# Design review: a nanobody against flagellin

The target is flagellin from Gammaproteobacteria.

Target sequence: MKINSSNTTTSLNTSFSKVKEQQEESMKRLVTGLKINSAKDDAAGLQIANRLGSQSSGIQVAMRNASDAYSLASVAEGALSGINDAAMRINELSLRAANASVSAADRDAIQQEILQLQDQVGDIQSNTTFAGQSIFTQSSNSQFQVGPNANTTIGLSFSSLDEQVDALNAIDVTTVAGAQAAITSTQEINESIGSMRGNIGAFQNRIESTISNLANTYEQTEAAKSRIEDTDFAKASADNVQASILGQVNTAIQSQANVSQGMALNLLN

Starting nanobody, numbered sequentially along its chain: QLQLVESGGGLVQAGGSMRLSCAASRNVSPFPIGWHRQAPGKQRELVAKIRNHYTEYADSVKGRFTISRDNTKNTVYLQMNSLKVEDTAVYYCAAERRRIGETYWGQGTQVTVSS

Co-folded model of the target and the binder:
Amino acid sequence: MKINSSNTTTSLNTSFSKVKEQQEESMKRLVTGLKINSAKDDAAGLQIANRLGSQSSGIQVAMRNASDAYSLASVAEGALSGINDAAMRINELSLRAANASVSAADRDAIQQEILQLQDQVGDIQSNTTFAGQSIFTQSSNSQFQVGPNANTTIGLSFSSLDEQVDALNAIDVTTVAGAQAAITSTQEINESIGSMRGNIGAFQNRIESTISNLANTYEQTEAAKSRIEDTDFAKASADNVQASILGQVNTAIQSQANVSQGMALNLLN
Amino acid sequence: QLQLVESGGGLVQAGGSMRLSCAASRNVSPFPIGWHRQAPGKQRELVAKIRNHYTEYADSVKGRFTISRDNTKNTVYLQMNSLKVEDTAVYYCAAERRRIGETYWGQGTQVTVSS
Repeated sequence: MKINSSNTTTSLNTSFSKVKEQQEESMKRLVTGLKINSAKDDAAGLQIANRLGSQSSGIQVAMRNASDAYSLASVAEGALSGINDAAMRINELSLRAANASVSAADRDAIQQEILQLQDQVGDIQSNTTFAGQSIFTQSSNSQFQVGPNANTTIGLSFSSLDEQVDALNAIDVTTVAGAQAAITSTQEINESIGSMRGNIGAFQNRIESTISNLANTYEQTEAAKSRIEDTDFAKASADNVQASILGQVNTAIQSQANVSQGMALNLLN
Repeated sequence: QLQLVESGGGLVQAGGSMRLSCAASRNVSPFPIGWHRQAPGKQRELVAKIRNHYTEYADSVKGRFTISRDNTKNTVYLQMNSLKVEDTAVYYCAAERRRIGETYWGQGTQVTVSS
């Protein structure tokens, strides 16, 4: 009596069909989920990355502007330091010339040295330039854009040094009275220059803080942008690995089903 | 700005004397002050210069010309003695500031030396 071999073969084919259907459905959910997530993340991520890139570019420009401002202040400070040193030397020479025991010939020799220092100061005033512009020959007020947003500026003002240089050039220590006047005059000039140097120092401190804040903001902005960009690359790599794994699983399932079906046919005869 | 006004020029006989004045609008003690002259057909030349109490003279006028200043009157003088026909020129007062292109000039005064 013939056993119903149709039932056994049909049952096996039904089981393989169920496994294939389940695998195809799992593939659909995986692909659909990746497609929806990827499209949403790509659009939102692109907009955020573009905004972060624009912000980062503005911060870089602001840091360059702040660096330029610091350089201008440093040039000005160096020049004022040189003038201050010359004025202090003139003060020392004036103190020597003011001594009653100093001869007229000695005062004249002292004045010759003062003439050289006066020339040095004039040279500093006229030769001190930044970006081809003289700093101390006329008054100026520079505003530096040190942030990415409009009107984020820090100002630095310079006065002409004409009054200070003229006062130094008027010094004549060939008489005791002139030497006494020179002591007072050089002290007043150094006080004026010291005040200017203090203002420049305060400006430099403010620029240093601004550069530090901009650099921190730039680093955070670039890190946020890079996380968005690296996430897109990592996601694409993960998608490639998932597709490769799913292809290998499908191939293995199909090979196993073919072998099982062939074994069933061999056992029948 | 510094303004300079010359005076004292005119006609003088050879061997005579003349004194030129340069009045400044403000204190001139910070500035080297000089007298220059330009004879007809010649380039302007430095005649005398004073800085503080130090003086310089062109070789052609040494011993004959004396430059001096009076800081209380903001005035620089050029005393010209033993004048020669060759000294005939327009005489200019100039103040130098130690910046490129900042020389302040007066309008000039004519000195004519007749034989």

Every structure and outcome here is predicted, and none rests on a measurement.

## 1. Arg51Leu and Arg97Leu

Two binder arginines become leucines. Arg51, in CDR2, rests against the target's Leu115 and forms a salt bridge with its Asp119, while Arg97, in CDR3, pairs with the target's Asp162 and Asp166.

The mutant comes out behind the starting design in the prediction. It has no reliable pose, so its contacts cannot be read. Leucine cannot pair with an aspartate, which makes lost salt bridges a likely cause, though the cost cannot be divided between the two replacements.

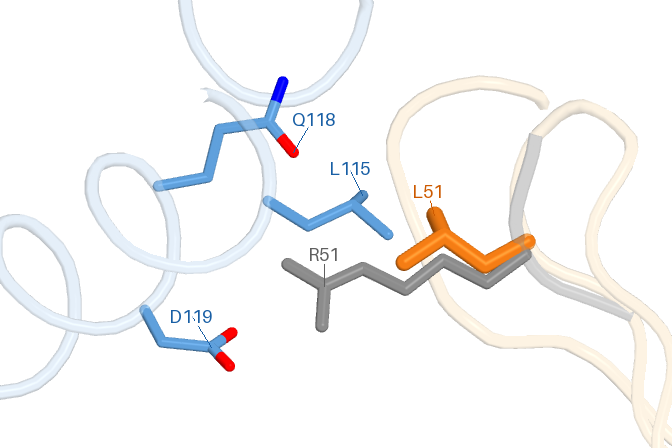
Arg51Leu is laid onto the starting pose near target Leu115, Gln118 and Asp119, with the old side chain gray, the new one orange and target residues blue. Each close-up shows one of several predicted models, with close polar atoms joined by dashes; the description keeps to bonds found in a majority of the models.

## 2. Arg97Ser and Arg98Pro

Both replacements fall in the binder's CDR3. Arg97 bridges to target Asp162 and Asp166, and Arg98 lies against target Asp119 and Gly122 while forming salt bridges with Asp119 and Asp123.

The prediction puts this pair behind the starting design and cannot place the binder with confidence. Two positive charges are gone from a loop facing acidic residues, and proline also restricts the backbone. Either effect could contribute.

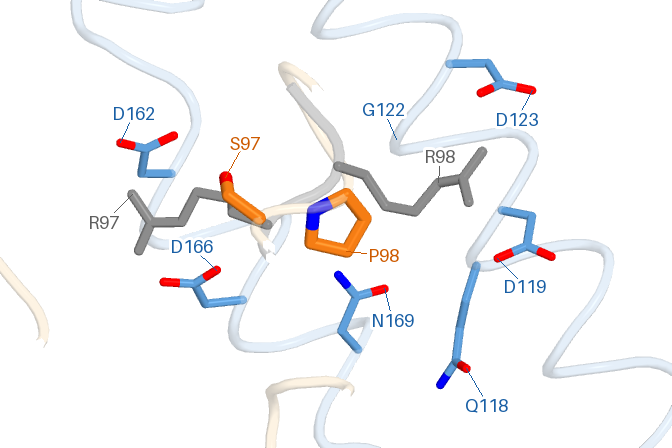
Arg97Ser and Arg98Pro are overlaid on the starting pose, with target Asp119, Asp123, Asp162 and Asp166.

## 3. Pro30Asn and Arg99Ser

Binder Pro30, in CDR1, sits against target Asp166 and Ala170. Binder Arg99, in CDR3, touches target Ser126 and Thr137, hydrogen bonds to the Thr137 backbone and pairs with Asp162. Both become small polar residues.

This mutant falls behind in the prediction, leaving the starting design in place. No dependable pose emerges. The loss of proline's rigidity and packing may matter, as may the lost charge, but the pair does not separate them.

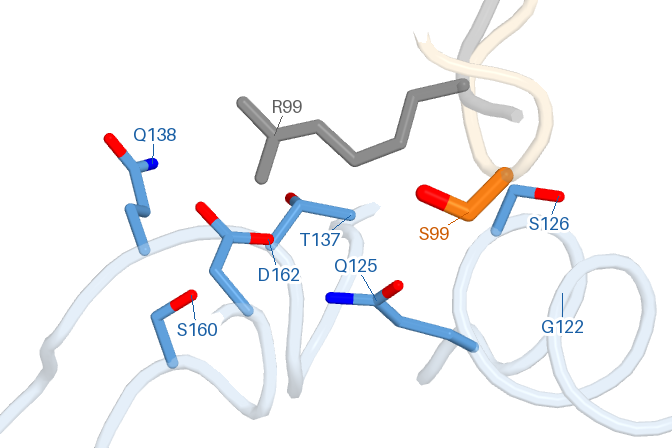
Arg99Ser is shown on the starting pose among target Ser126, Thr137 and Asp162.

## 4. His53Lys and Tyr54Phe

In the binder's CDR2, His53 leans on target Thr174. Its neighbour Tyr54 covers a helical patch of target Asp108, Gln111, Gln112 and Leu115, and hydrogen bonds to both the side chain and backbone of Asp108.

The mutant comes out far ahead in the prediction, and both replacements are carried forward. Lys53 keeps the Thr174 contact and adds packing and a salt bridge with Asp108. Phe54 covers the same patch without the hydrogen bonds. Nearby, binder Arg51 gains a hydrogen bond to the backbone of target Leu115, and binder Asn52 meets target Gln111.

A plausible reading is that lysine gives Asp108 a charged partner while phenylalanine preserves the useful ring. Neither replacement is tested alone, so the credit belongs to the pair.

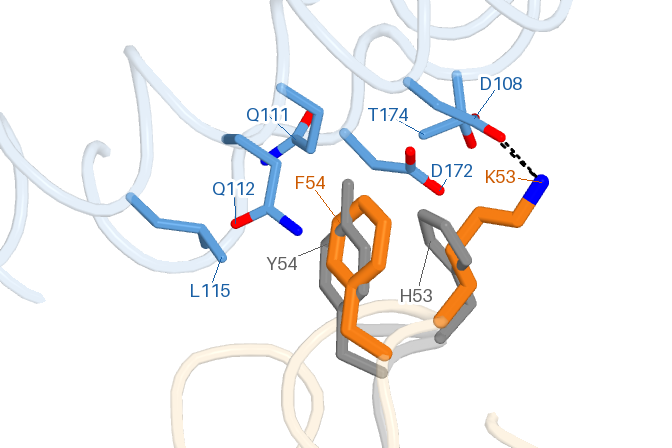
His53Lys and Tyr54Phe appear beside target Asp108, Gln111, Gln112, Leu115 and Thr174.

## 5. Pro30Met and Phe31Arg

In the best design so far, CDR1 residue Pro30 rests on target Asp166, Asn169 and Ala170, while binder Phe31 only grazes Asp166. They become a flexible methionine and a charged arginine.

The prediction leaves this mutant far behind, with no trustworthy placement on the target. Adding positive charge near an aspartate is evidently not enough here. Proline and phenylalanine may help to shape the loop, a role that target contacts alone would not reveal.

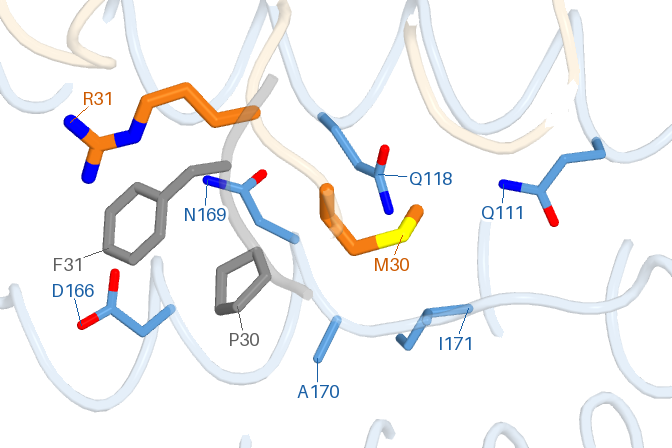
Pro30Met and Phe31Arg are drawn with target Asp166, Asn169 and Ala170.

## 6. Pro30Asn and Phe54Tyr

Asparagine replaces binder Pro30, which contacts target Asp166, Asn169 and Ala170. Binder Phe54, lying over target Asp108, Gln111, Gln112 and Leu115, returns to tyrosine.

Against the best design so far, the mutant comes out far behind in the prediction. Its pose is too uncertain to interpret. Every mutant lacking Pro30 has lost ground, which suggests that the proline matters, but each carries a second replacement. Here the restored hydroxyl might also compete with binder Lys53 for Asp108.

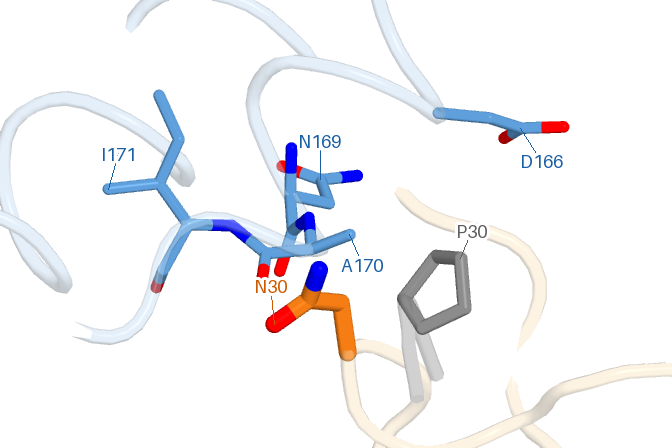
Pro30Asn is laid onto the earlier pose next to target Asp166, Asn169 and Ala170.

## 7. Lys53His and Arg99Glu

Binder Lys53, which touches target Thr174 and pairs with Asp108, returns to histidine. Binder Arg99, now only brushing target Gly122, takes the opposite charge as glutamate.

The result is far behind in the prediction, and the binder finds no convincing pose. Histidine is mostly neutral and would probably give up the salt bridge, while glutamate would bring negative charge near target Asp162 and Asp166. Both are plausible penalties.

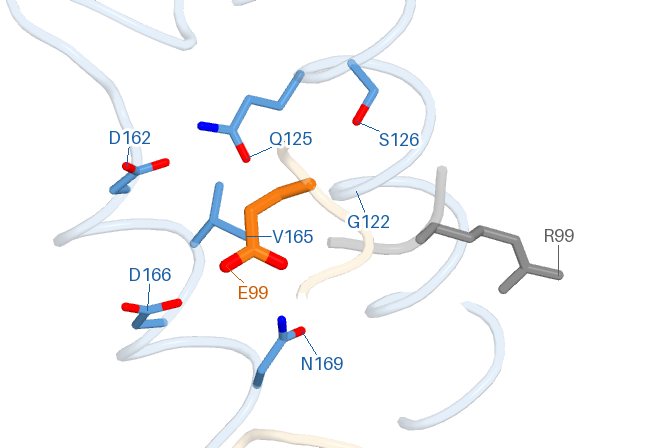
Arg99Glu is overlaid on the earlier pose, with target Gly122, Ser126, Asp162 and Asp166.

## 8. Arg99Ser

Serine replaces binder Arg99, this time alone. In the best design so far, the long side chain makes just a glancing contact with target Gly122.

This mutant comes out ahead in the prediction and becomes the best design so far. Ser99 fits against target Gln125, and its backbone hydrogen bonds to that of target Ser126. Binder Arg98 also gains a hydrogen bond to the backbone of target Asp119 and packing against Asp123. Removing a bulky, little-used side chain probably lets the loop settle against the helix. The result also casts suspicion on Pro30Asn in mutant 3, although the background there differs.

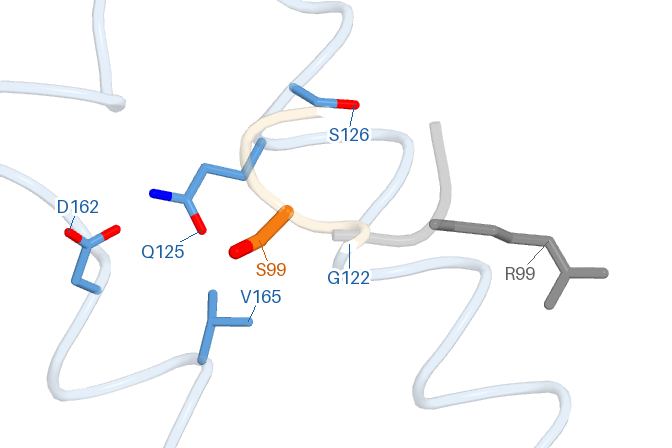
Arg99Ser is shown near target Gly122, Gln125 and Ser126, with the old binder laid onto the new pose.

## 9. Ser99Tyr and Ile100Tyr

Two tyrosines enter the binder's CDR3. They replace Ser99, which contacts target Gln125 and Ser126, and Ile100, which rests on target Thr137.

In the prediction, the pair ends up behind the best design so far. Tyr99 touches target Gly122 and keeps a backbone hydrogen bond to Ser126, while Tyr100 stays on Thr137 and hydrogen bonds to target Asp162. However, binder Arg98 loses its packing against target Asp123 and its backbone hydrogen bond to Ser126. The rings seem to make their contacts at a neighbour's expense.

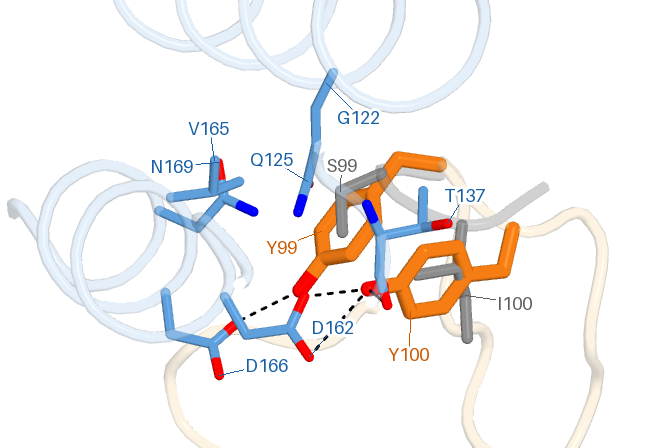
Ser99Tyr and Ile100Tyr appear with target Gly122, Gln125, Thr137 and Asp162.

## 10. Arg51Ile

Isoleucine replaces binder Arg51. The arginine lies along target Leu115, hydrogen bonds to its backbone and forms a salt bridge with target Asp119.

This single replacement puts the mutant far behind in the prediction, without a credible pose. Isoleucine could in principle pack against a leucine, but it offers neither charge nor a side-chain hydrogen bond donor. The position probably needs arginine's reach and charged tip, which also fits the leucine result in mutant 1.

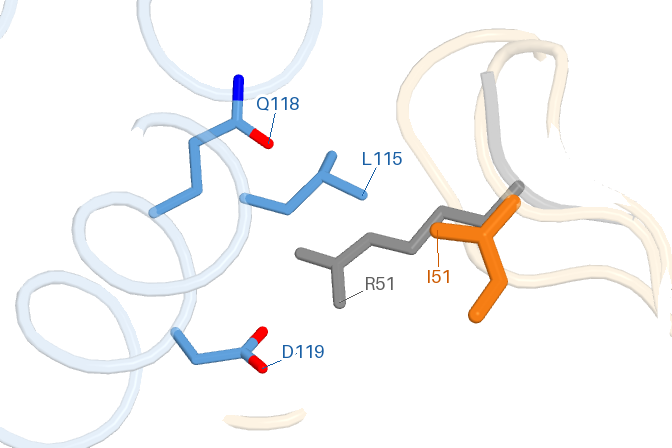
Arg51Ile is placed on the earlier pose beside target Leu115, Gln118 and Asp119.

## 11. Pro32Glu and Ser99Arg

Binder Pro32, in CDR1, has no persistent target contact and becomes glutamate. Binder Ser99, which meets target Gln125 and Ser126, returns to arginine.

The mutant comes out ahead in the prediction, and both replacements are kept. Glu32 likewise makes no lasting contact. Arg99 now lies against target Asp119, Gly122 and Asp123, with salt bridges to both aspartates and a backbone hydrogen bond to Ser126. Binder Arg98 gives up its packing on those aspartates and its hydrogen bond to the Asp119 backbone. Elsewhere, binder Pro30 gains contact with target Ala170, binder Arg51 hydrogen bonds to target Gln118, and binder Arg97 packs against target Asp162.

Arginine is thus well engaged where it was nearly idle before mutant 8. The sequence differs from mutant 4 only by Pro32Glu, so that replacement may act indirectly, perhaps by changing how the loops sit. The contacts do not show how.

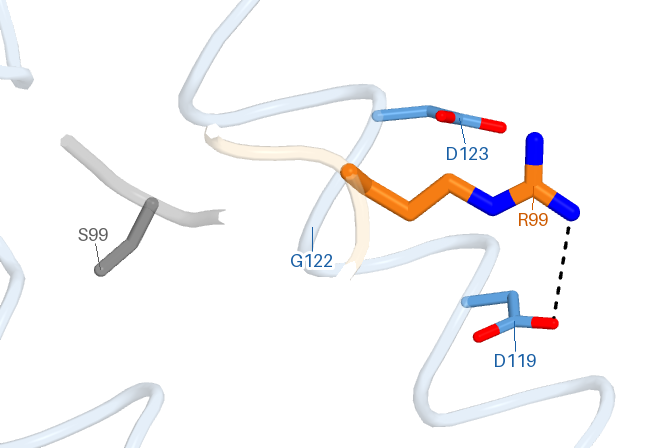
Ser99Arg is drawn with target Asp119, Gly122 and Asp123, with the old binder laid onto the new pose.

## 12. Ser29Leu and Lys53Asn

Binder Ser29, in CDR1, only skims target Asn169 and Ala170. Binder Lys53 lies against target Asp108 and Thr174 and forms a salt bridge with the aspartate.

The prediction places the mutant far behind the best design so far. Leu29 reaches Ala170, and Asn53 holds Asp108 by a hydrogen bond alone. Binder Arg51 loses its hydrogen bond to the backbone of target Leu115, and binder Asn52 loses one to target Asp172, which now pairs with binder Arg69. Trading lysine for a shorter, neutral side chain may loosen the whole CDR2 contact.

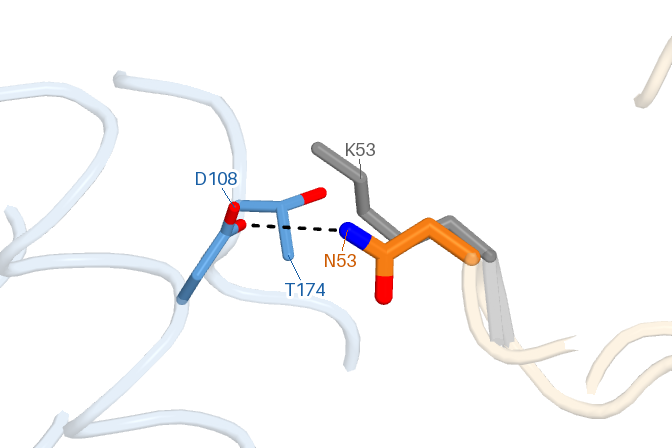
Lys53Asn is shown with target Asp108 and Thr174.

## 13. Ser29Leu

Leucine now replaces binder Ser29 alone, at its faint contact with target Asn169 and Ala170.

The mutant comes out about level in the prediction and is not carried forward. Leu29 again rests on Ala170, with no evident benefit. Since this replacement is roughly neutral, Lys53Asn is the likely source of the large setback in mutant 12.

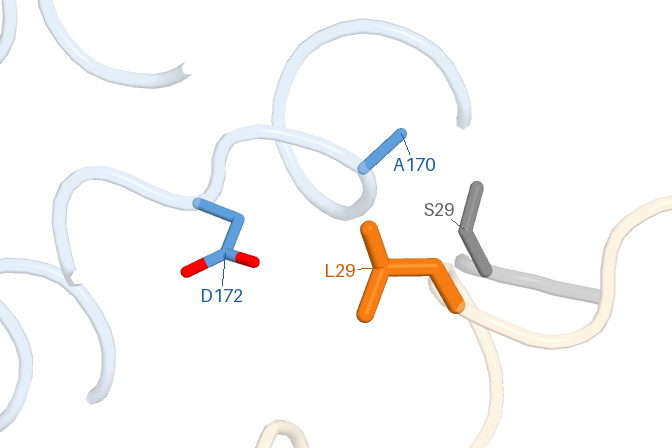
Ser29Leu appears beside target Ala170 and Asp172.

## 14. Arg99Ser and Ile100Thr

Two binder CDR3 residues become small and polar. Arg99 pairs with target Asp119 and Asp123, and Ile100 now leans on target Gln125.

This combination lands behind the best design so far in the prediction. Ser99 touches target Val165 and hydrogen bonds to Asp166, while Thr100 scarcely reaches target Asp162. Unlike in mutant 8, serine displaces an arginine engaged in salt bridges, which may explain the opposite outcome. The loss of isoleucine's packing could also contribute.

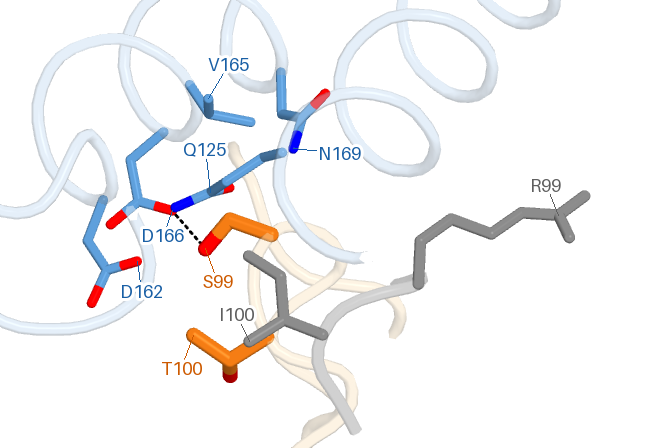
Arg99Ser and Ile100Thr are shown near target Gln125, Asp162, Val165 and Asp166, with the old binder laid onto the new pose.

## 15. Ser29Ile and Arg51Asn

Isoleucine replaces binder Ser29, at the fringe of target Asn169 and Ala170. Asparagine replaces binder Arg51, which hydrogen bonds to target Gln118 and the Leu115 backbone and pairs with Asp119.

The mutant trails far behind in the prediction, and its pose cannot be trusted. Position 29 tolerates leucine, so Arg51Asn is the likelier cause. Asparagine can donate hydrogen bonds, but it lacks arginine's length and charge.

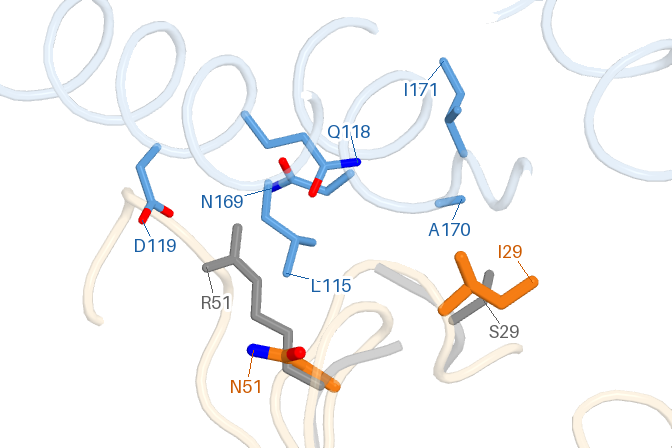
Ser29Ile and Arg51Asn are overlaid on the earlier pose, with target Leu115, Gln118, Asp119, Asn169 and Ala170.

## 16. Ser29Glu

Glutamate brings a negative charge to binder position 29, where serine lightly touches target Asn169 and Ala170.

The prediction has the mutant roughly even with the best design so far, which stays unchanged. Glu29 contacts Ala170, while binder Pro30 loses its contact with Asn169. With both leucine and glutamate tolerated, this position appears to contribute little.

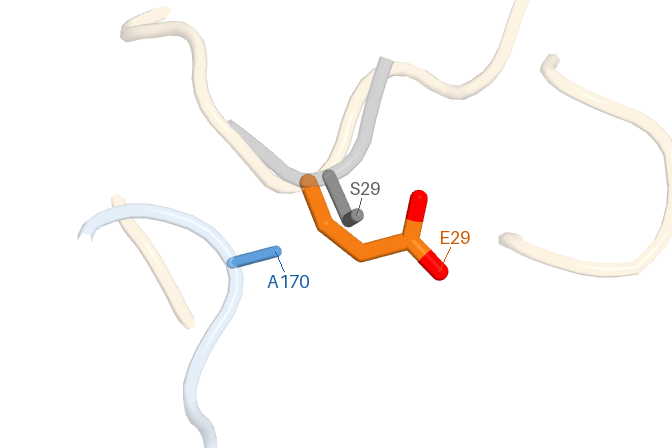
Ser29Glu is drawn next to target Ala170.

## The best design and what this target wants

Mutant 11 is the best design overall and comes out far ahead of the start in the prediction, with a confidently modelled interface. It carries Pro32Glu, His53Lys and Tyr54Phe, with position 99 back at arginine.

Final sequence: QLQLVESGGGLVQAGGSMRLSCAASRNVSPFEIGWHRQAPGKQRELVAKIRNKFTEYADSVKGRFTISRDNTKNTVYLQMNSLKVEDTAVYYCAAERRRIGETYWGQGTQVTVSS

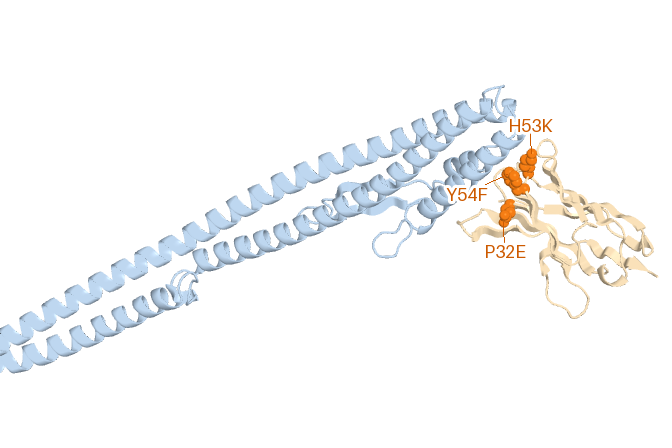
The final complex shows the target in pale blue and the binder in pale orange, with Pro32Glu, His53Lys and Tyr54Phe as orange spheres.

The predictions favor long, positively charged side chains that reach the aspartates on the target's helices. The clearest cases are binder Arg51, facing target Asp119, and binder Lys53, facing target Asp108. Alongside that lysine, they favor a phenylalanine at binder position 54 over target Gln111, Gln112 and Leu115. In CDR3, binder Arg97 serves target Asp162 and Asp166, Arg98 serves Asp119, and Arg99 serves Asp119 and Asp123. Position 99 depends on context, with arginine preferred in the Glu32 design and serine in the Pro32 background of mutant 4.

The predictions also favor keeping binder Pro30 against target Asp166, Asn169 and Ala170, although the evidence for it, as for Arg97 and Arg98, comes only from paired replacements. Binder position 29 appears tolerant. The changes to avoid, as predicted, are shorter neutral side chains at 51 or 53, a pair of bulky rings at 99 and 100, and probably a negative charge at 99.